# Side-chain changes in a nanobody designed against a bacterial BFN domain-containing protein

Target, a bacterial BFN domain-containing protein (possibly a single domain of it): MQEMVIYGVSFDLVGKQPIVLLKTADGNKFLPIWIGHPEAAAILMKLQGASTPRPMTHDLVTDMLGQLDAQVVRITVTELKENTFFASITVQQDGSEIEIDSRPSDAIALAVRAEAPIFAADDVIEESAIEFEGEEVNEEEIVSEFKQFLEHVTPDEFAEAEGEEET

Starting nanobody: EVQLVESGGGTVQPGGSLRLSCEVSGTSVIILSKGWDRQAPGKQRELVATIYVNGRKIYADSVKGRFAISRDKDKNTVYLEMNNLKPEDTAVYYCDVSLFYVGGVESSRSWGQGTQVTVSS

The two are predicted to dock like this:
Amino acid sequence: MQEMVIYGVSFDLVGKQPIVLLKTADGNKFLPIWIGHPEAAAILMKLQGASTPRPMTHDLVTDMLGQLDAQVVRITVTELKENTFFASITVQQDGSEIEIDSRPSDAIALAVRAEAPIFAADDVIEESAIEFEGEEVNEEEIVSEFKQFLEHVTPDEFAEAEGEEET
Amino acid sequence: EVQLVESGGGTVQPGGSLRLSCEVSGTSVIILSKGWDRQAPGKQRELVATIYVNGRKIYADSVKGRFAISRDKDKNTVYLEMNNLKPEDTAVYYCDVSLFYVGGVESSRSWGQGTQVTVSS
Repeated sequence: MQEMVIYGVSFDLVGKQPIVLLKTADGNKFLPIWIGHPEAAAILMKLQGASTPRPMTHDLVTDMLGQLDAQVVRITVTELKENTFFASITVQQDGSEIEIDSRPSDAIALAVRAEAPIFAADDVIEESAIEFEGEEVNEEEIVSEFKQFLEHVTPDEFAEAEGEEET
Repeated sequence: EVQLVESGGGTVQPGGSLRLSCEVSGTSVIILSKGWDRQAPGKQRELVATIYVNGRKIYADSVKGRFAISRDKDKNTVYLEMNNLKPEDTAVYYCDVSLFYVGGVESSRSWGQGTQVTVSS
């Protein structure tokens, strides 16, 4: 398992769906994950620091876990099977860990809310990640690039849900 | 910058087969997908096939079951195997990539110079 950071969110013009791009925290490997429009918006809104008058779905889930004295301690992108990524949300309750199957998009949306670390299995990275020989990027720069992107992204890029989602 | 080197075009009879190749290289870019577009005379360019880095494949309806896209991760090469070729497959075929530049968060597309495929009796 390797720790990942969110490098960026992009829009796949061919598949007409958002991509969240994860980067190995201590390396130059990039893992693109195709996600749905609502989940991309949920991730971006939290990273942007935006608030809404009513809790969005992922905010509600976070509140529900808190009311049950449960805490998201990590999420892991666990496997790629038939071109679909799988994830696990690890929740701690009463000294026990509970593993919940999830789409990576939802798991990431919860991880950013819980400020929990994101991981990916080594074989997922080996199979799907892009190696890049270039300059290192730190976490503060990644967050700053997200905020700049959010100030300039057009809402139409994330408003339509077309095609099949791949998570 | 990205470089796209296409090969494998030519002339075949109807029902024949061809294999297109594209070697993709670049610096300061992350390549999200590799694929093929085509443009027939007097027509608009259309998507033929794309393979994403996660292995997902997309095909145009007109080529499903006849064309197969594949890749060689070690050589950064994408292939298009074209079987049961028909006269309507006659076009210039362009290798394309979806990519983004390191330090940016938006994707873009680049195309090669194209290779001619002609299907005639």

The target site comprised strand residues Y7 to D12, I19, L21, F30, P32 and W34, loop residues L13 to G15, N83, I130, F132 and V137, and helix residues S128, E145 and F149. Both chains are numbered sequentially, without an antibody numbering scheme.

All structures and outcomes described here were computed, and none was measured in the laboratory. Each variant was built from the reference, the best design up to that point, and compared with it. The first reference was the starting nanobody, which could not be placed reliably on the target.

## S28Y/Y52W

S28Y/Y52W was predicted to bind more weakly. It enlarged one side chain in CDR1 and another in CDR2, but the binding mode remained uncertain, so no contacts could explain the result.

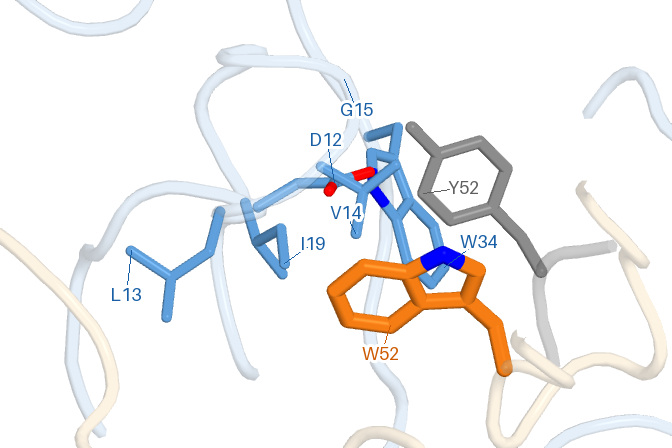
Y52W near target D12, G15 and W34, with the old side chain in gray, the new one in orange and target residues in blue. These views use one predicted model apiece and draw its polar contacts as dashes; a bond that most other predictions lack is treated as absent in the text.

## N54F/R56T/E106Y

N54F/R56T/E106Y was also predicted to be deleterious. The changes removed charges from CDR2 and CDR3 and added an aromatic ring to each, without settling the nanobody's position.

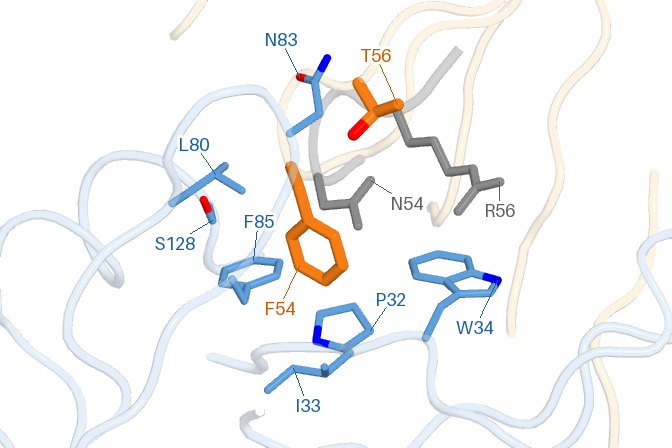
N54F and R56T with target residues including W34, N83 and S128.

## V105A

V105A was predicted to be neutral and was not retained. Shortening this hydrophobic CDR3 side chain left the placement as uncertain as before.

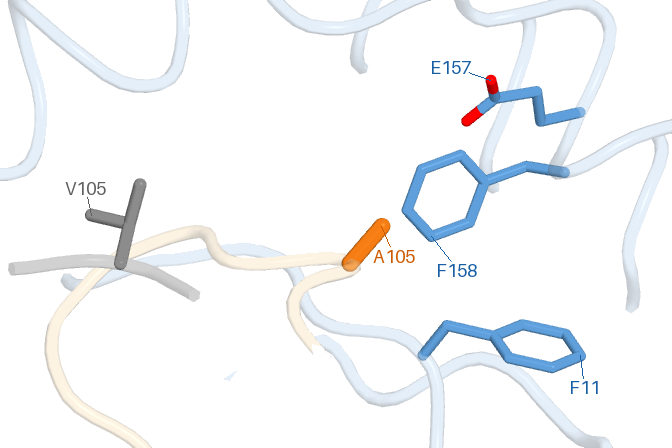
V105A with target F11, E157 and F158, the old binder overlaid on the new pose.

## I30V/R56Q/V102I

For I30V/R56Q/V102I, predicted binding was worse. The variant shortened a CDR1 side chain, lengthened one in CDR3 and removed a positive charge from CDR2. No dependable interface emerged from which to judge these changes separately.

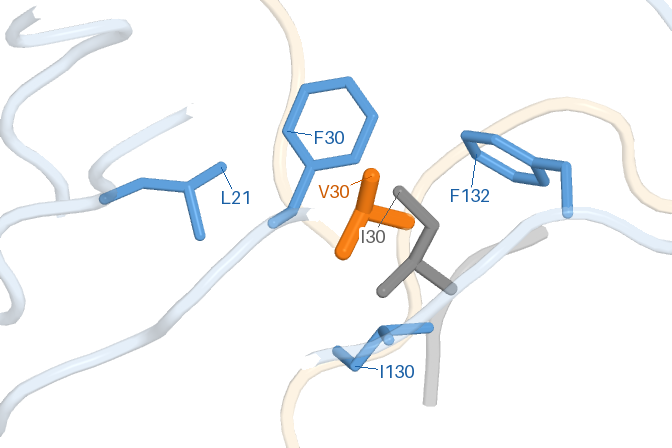
I30V with target L21, F30, I130 and F132.

## L32F/Y52W

L32F/Y52W was predicted to bind more weakly. Larger aromatic side chains in CDR1 and CDR2 did not define a binding mode. Both variants containing Y52W had fared worse, although neither tested it alone.

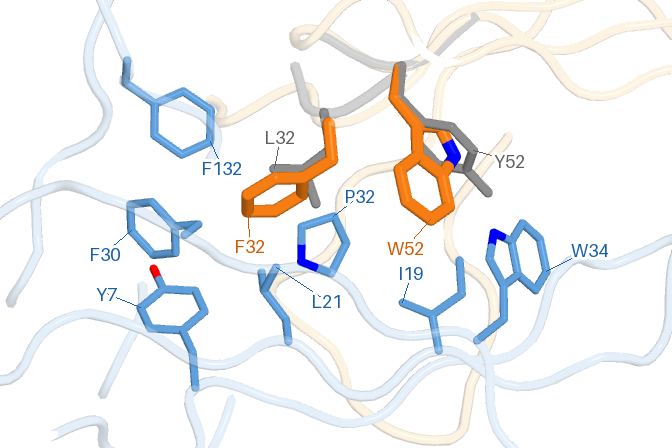
L32F and Y52W with target residues including I19, P32 and W34, the old binder overlaid on the new pose.

## V102Y/G103E/R109I

V102Y/G103E/R109I was predicted to be deleterious. It made CDR3 more negative and replaced a flexible glycine, but again yielded no trustworthy contacts. The starting nanobody remained the reference.

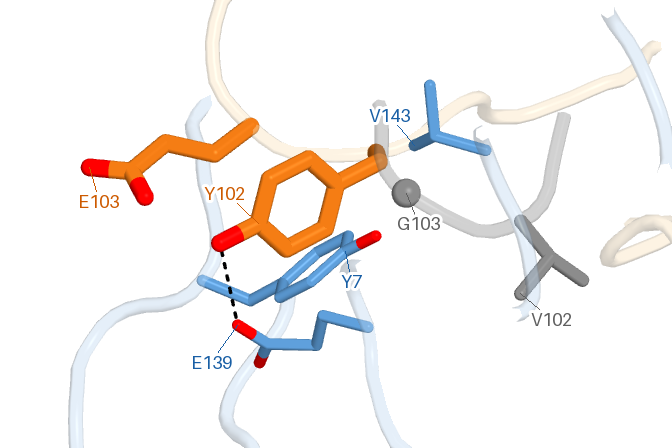
V102Y and G103E with target Y7, E139 and V143.

## V53H

V53H was predicted to bind much more tightly and became the reference. The nanobody now took up a well-defined position, with H53 of CDR2 lying against target P32, W34 and I130 and hydrogen-bonding to the backbone of target S128. Histidine offers both a flat ring for nonpolar contact and nitrogens for hydrogen bonding. That combination, which valine lacks, probably anchored the loop.

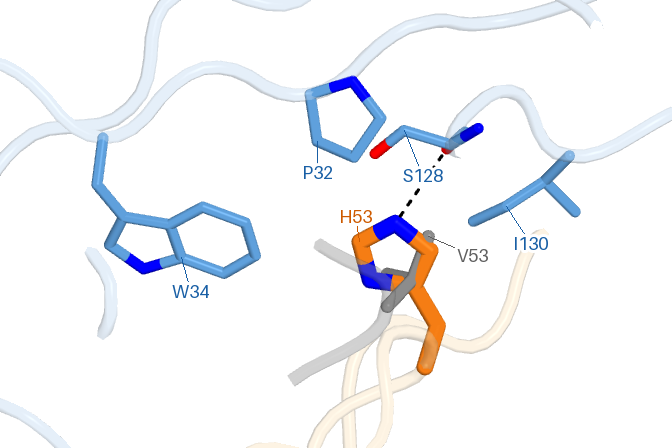
V53H with target P32, W34, S128 and I130.

## L32K

L32K was predicted to bind far more weakly. L32 of CDR1 had rested against target P32, and with lysine the complex lost its defined arrangement. A charged amino group is costly to bury, so lysine was probably ill-suited to this nonpolar surface.

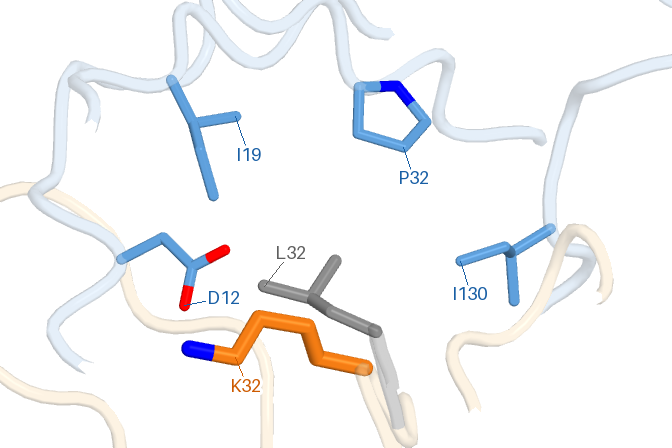
L32K with target D12, I19, P32 and I130.

## N54T/S98N/G104T

N54T/S98N/G104T was predicted to be beneficial, and all three changes were carried forward. In CDR2, N54 had only grazed target N83, whereas T54 sat against target S128. In CDR3, S98 had scarcely reached target D12, but the longer N98 hydrogen-bonded to it and contacted target V14. Position 104 exchanged a backbone hydrogen bond to target Y7 for marginal contact with target S144. The new contacts at 54 and 98 plausibly outweighed that loss, though no change was tested alone.

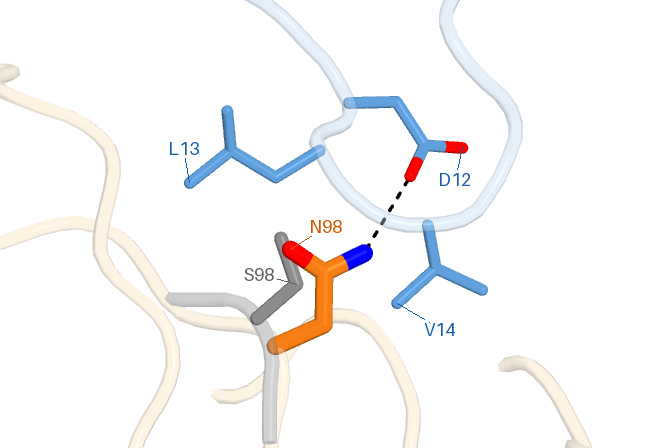
S98N with target D12, L13 and V14.

## S28N/Y52F

With S28N/Y52F, the nanobody was predicted to bind much worse, and its placement became unreliable. Binder S28 had only brushed target F132. Binder Y52 had lain against target D12 and W34 while hydrogen-bonding to D12 and the backbone of target G15. Phenylalanine keeps the ring but lacks the hydroxyl, making lost hydrogen bonds the likelier cause, although S28N may have contributed.

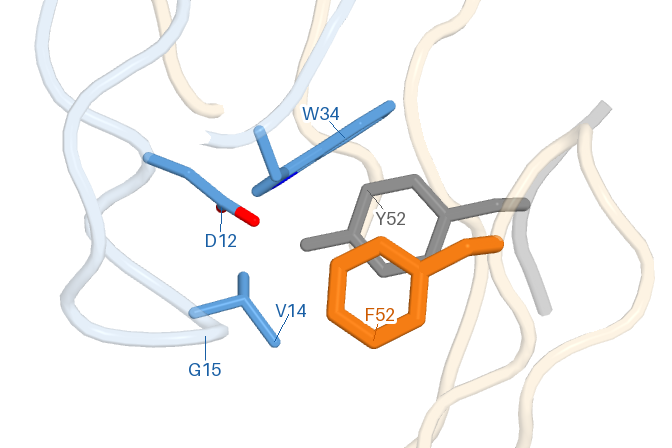
Y52F with target D12, V14, G15 and W34.

## F100H

F100H was predicted to be strongly deleterious. F100 of CDR3 had made only slight contact with target S10, whereas H100 hydrogen-bonded to it and met target L21. Binder V105 also reached target F146. However, binder L32 lost its contacts with target D12, I19 and W34. The local gains may therefore have come at the price of a poorer fit for CDR1.

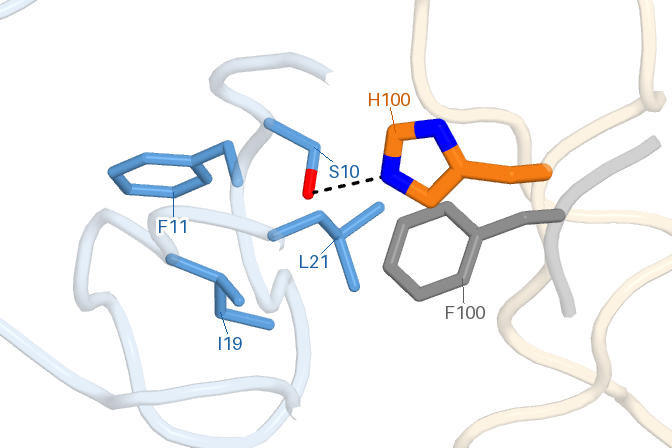
F100H with target S10, F11, I19 and L21.

## S108T

S108T was predicted to bind much more weakly. S108 of CDR3 had lightly touched target L13, and T108 made no consistent contact. Binder T104 gained a backbone hydrogen bond to target Y7, and binder V105 met target E145 and F146, but binder L32 again parted from target D12, I19 and W34. Threonine's branched side chain may have altered the loop's shape and shifted the interface.

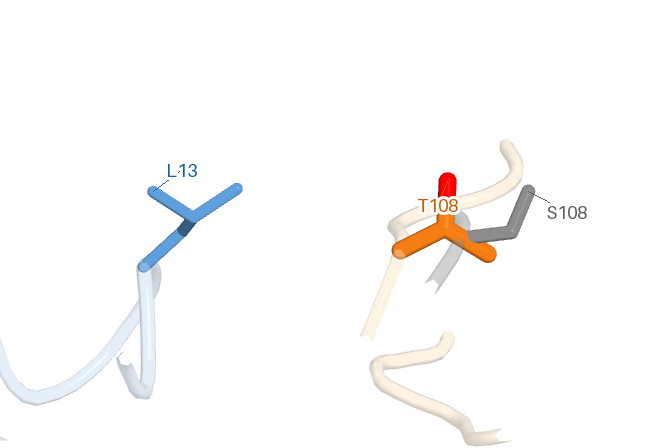
S108T with target L13.

## T104N

For T104N, predicted binding was far worse. This CDR3 position merely traded a faint contact with target S144 for one with target Y7, which does not explain so large an effect. Elsewhere, binder E106 gained contact with target F149, while binder L32, T54 and S107 lost target I19, S128 and L13, respectively. Losses in every CDR suggested that the whole nanobody had been reseated.

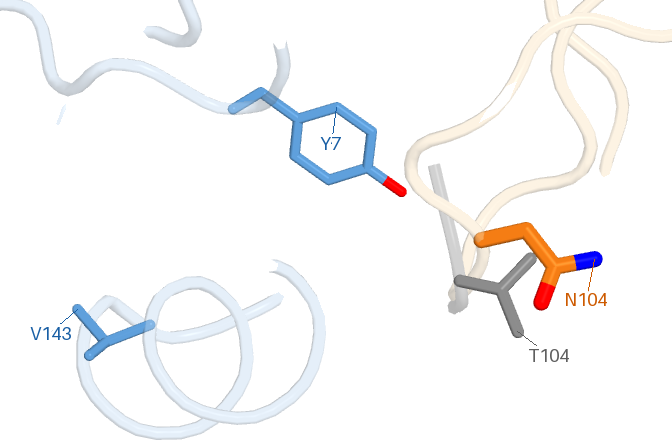
T104N with target Y7 and V143.

## L99Y/S108A

L99Y/S108A was predicted to bind better and became the reference. Both changes lay in CDR3. Neither leucine nor tyrosine at 99 engaged the target consistently, and A108 only grazed target L13, as serine had. The contacts thus did not account for the gain. An effect on loop conformation was possible, but could not be assigned to either change.

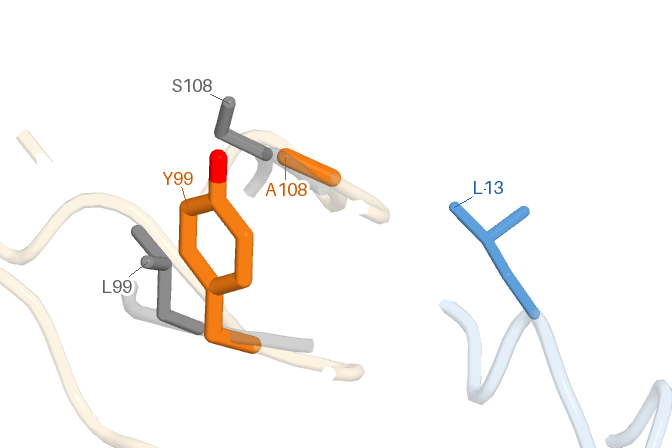
L99Y and S108A with target L13.

## H53L

H53L was predicted to bind far more weakly and was not retained. Leucine kept contact with target P32 and I130, but lost target W34 and the hydrogen bond to the backbone of target S128. New contacts from binder T54 to target W34 and from binder V105 to target S10 did not compensate. Together with the original valine, this suggested that hydrophobic bulk alone was insufficient at this CDR2 position.

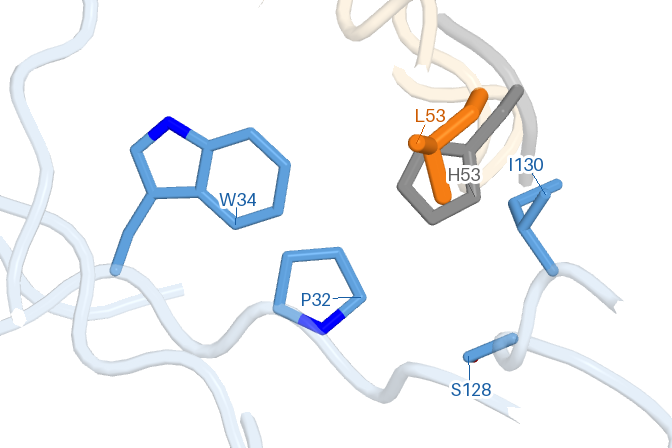
H53L with target P32, W34, S128 and I130.

## The final design

The best design carried V53H/N54T/S98N/L99Y/G104T/S108A. It had a confidently modelled interface and was predicted to bind far more tightly than the starting nanobody.

Final sequence: EVQLVESGGGTVQPGGSLRLSCEVSGTSVIILSKGWDRQAPGKQRELVATIYHTGRKIYADSVKGRFAISRDKDKNTVYLEMNNLKPEDTAVYYCDVNYFYVGTVESARSWGQGTQVTVSS

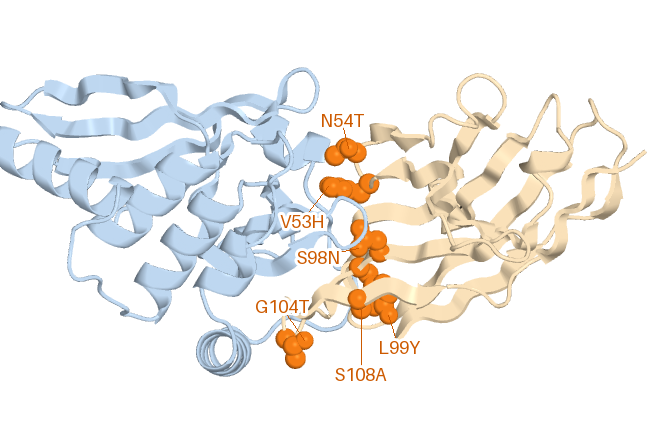
The final complex, with the target in pale blue, the binder in pale orange and side chains that differ from the start as orange spheres.

## What the predictions favored at this site

The predictions favored nonpolar contact combined with well-placed hydrogen bonds on the target surface around P32, W34 and I130. The clearest preference was for histidine at binder position 53, whose ring covered these residues while bonding to the backbone of target S128. Beside it, binder L32 supplied an uncharged, hydrophobic partner for target I19, P32 and W34, and binder I30 met target F30 and I130.

Around target D12, the favored side chains were hydrogen-bond donors with sufficient reach. Binder Y52 bonded to D12 and the backbone of target G15, and binder N98 to D12 and the backbone of target L13. Support for both came from variants with several changes.

CDR3 also ran along the target segment from Y7 to V14. Binder V102 and V105 made backbone hydrogen bonds to target Y7 and S10, respectively, binder S107 bonded to target S10 and the backbone of F11, and binder F100 lay against target L21. Within this loop, the predictions favored phenylalanine over histidine at 100, threonine over asparagine at 104, and a small, unbranched residue at 108.

The changes to avoid were lysine at binder position 32, valine or leucine at 53, and probably removal of the Y52 hydroxyl. New CDR3 contacts, including those to target E145, F146 and F149, did not improve predicted binding in variants where binder L32 lost its hold on target I19.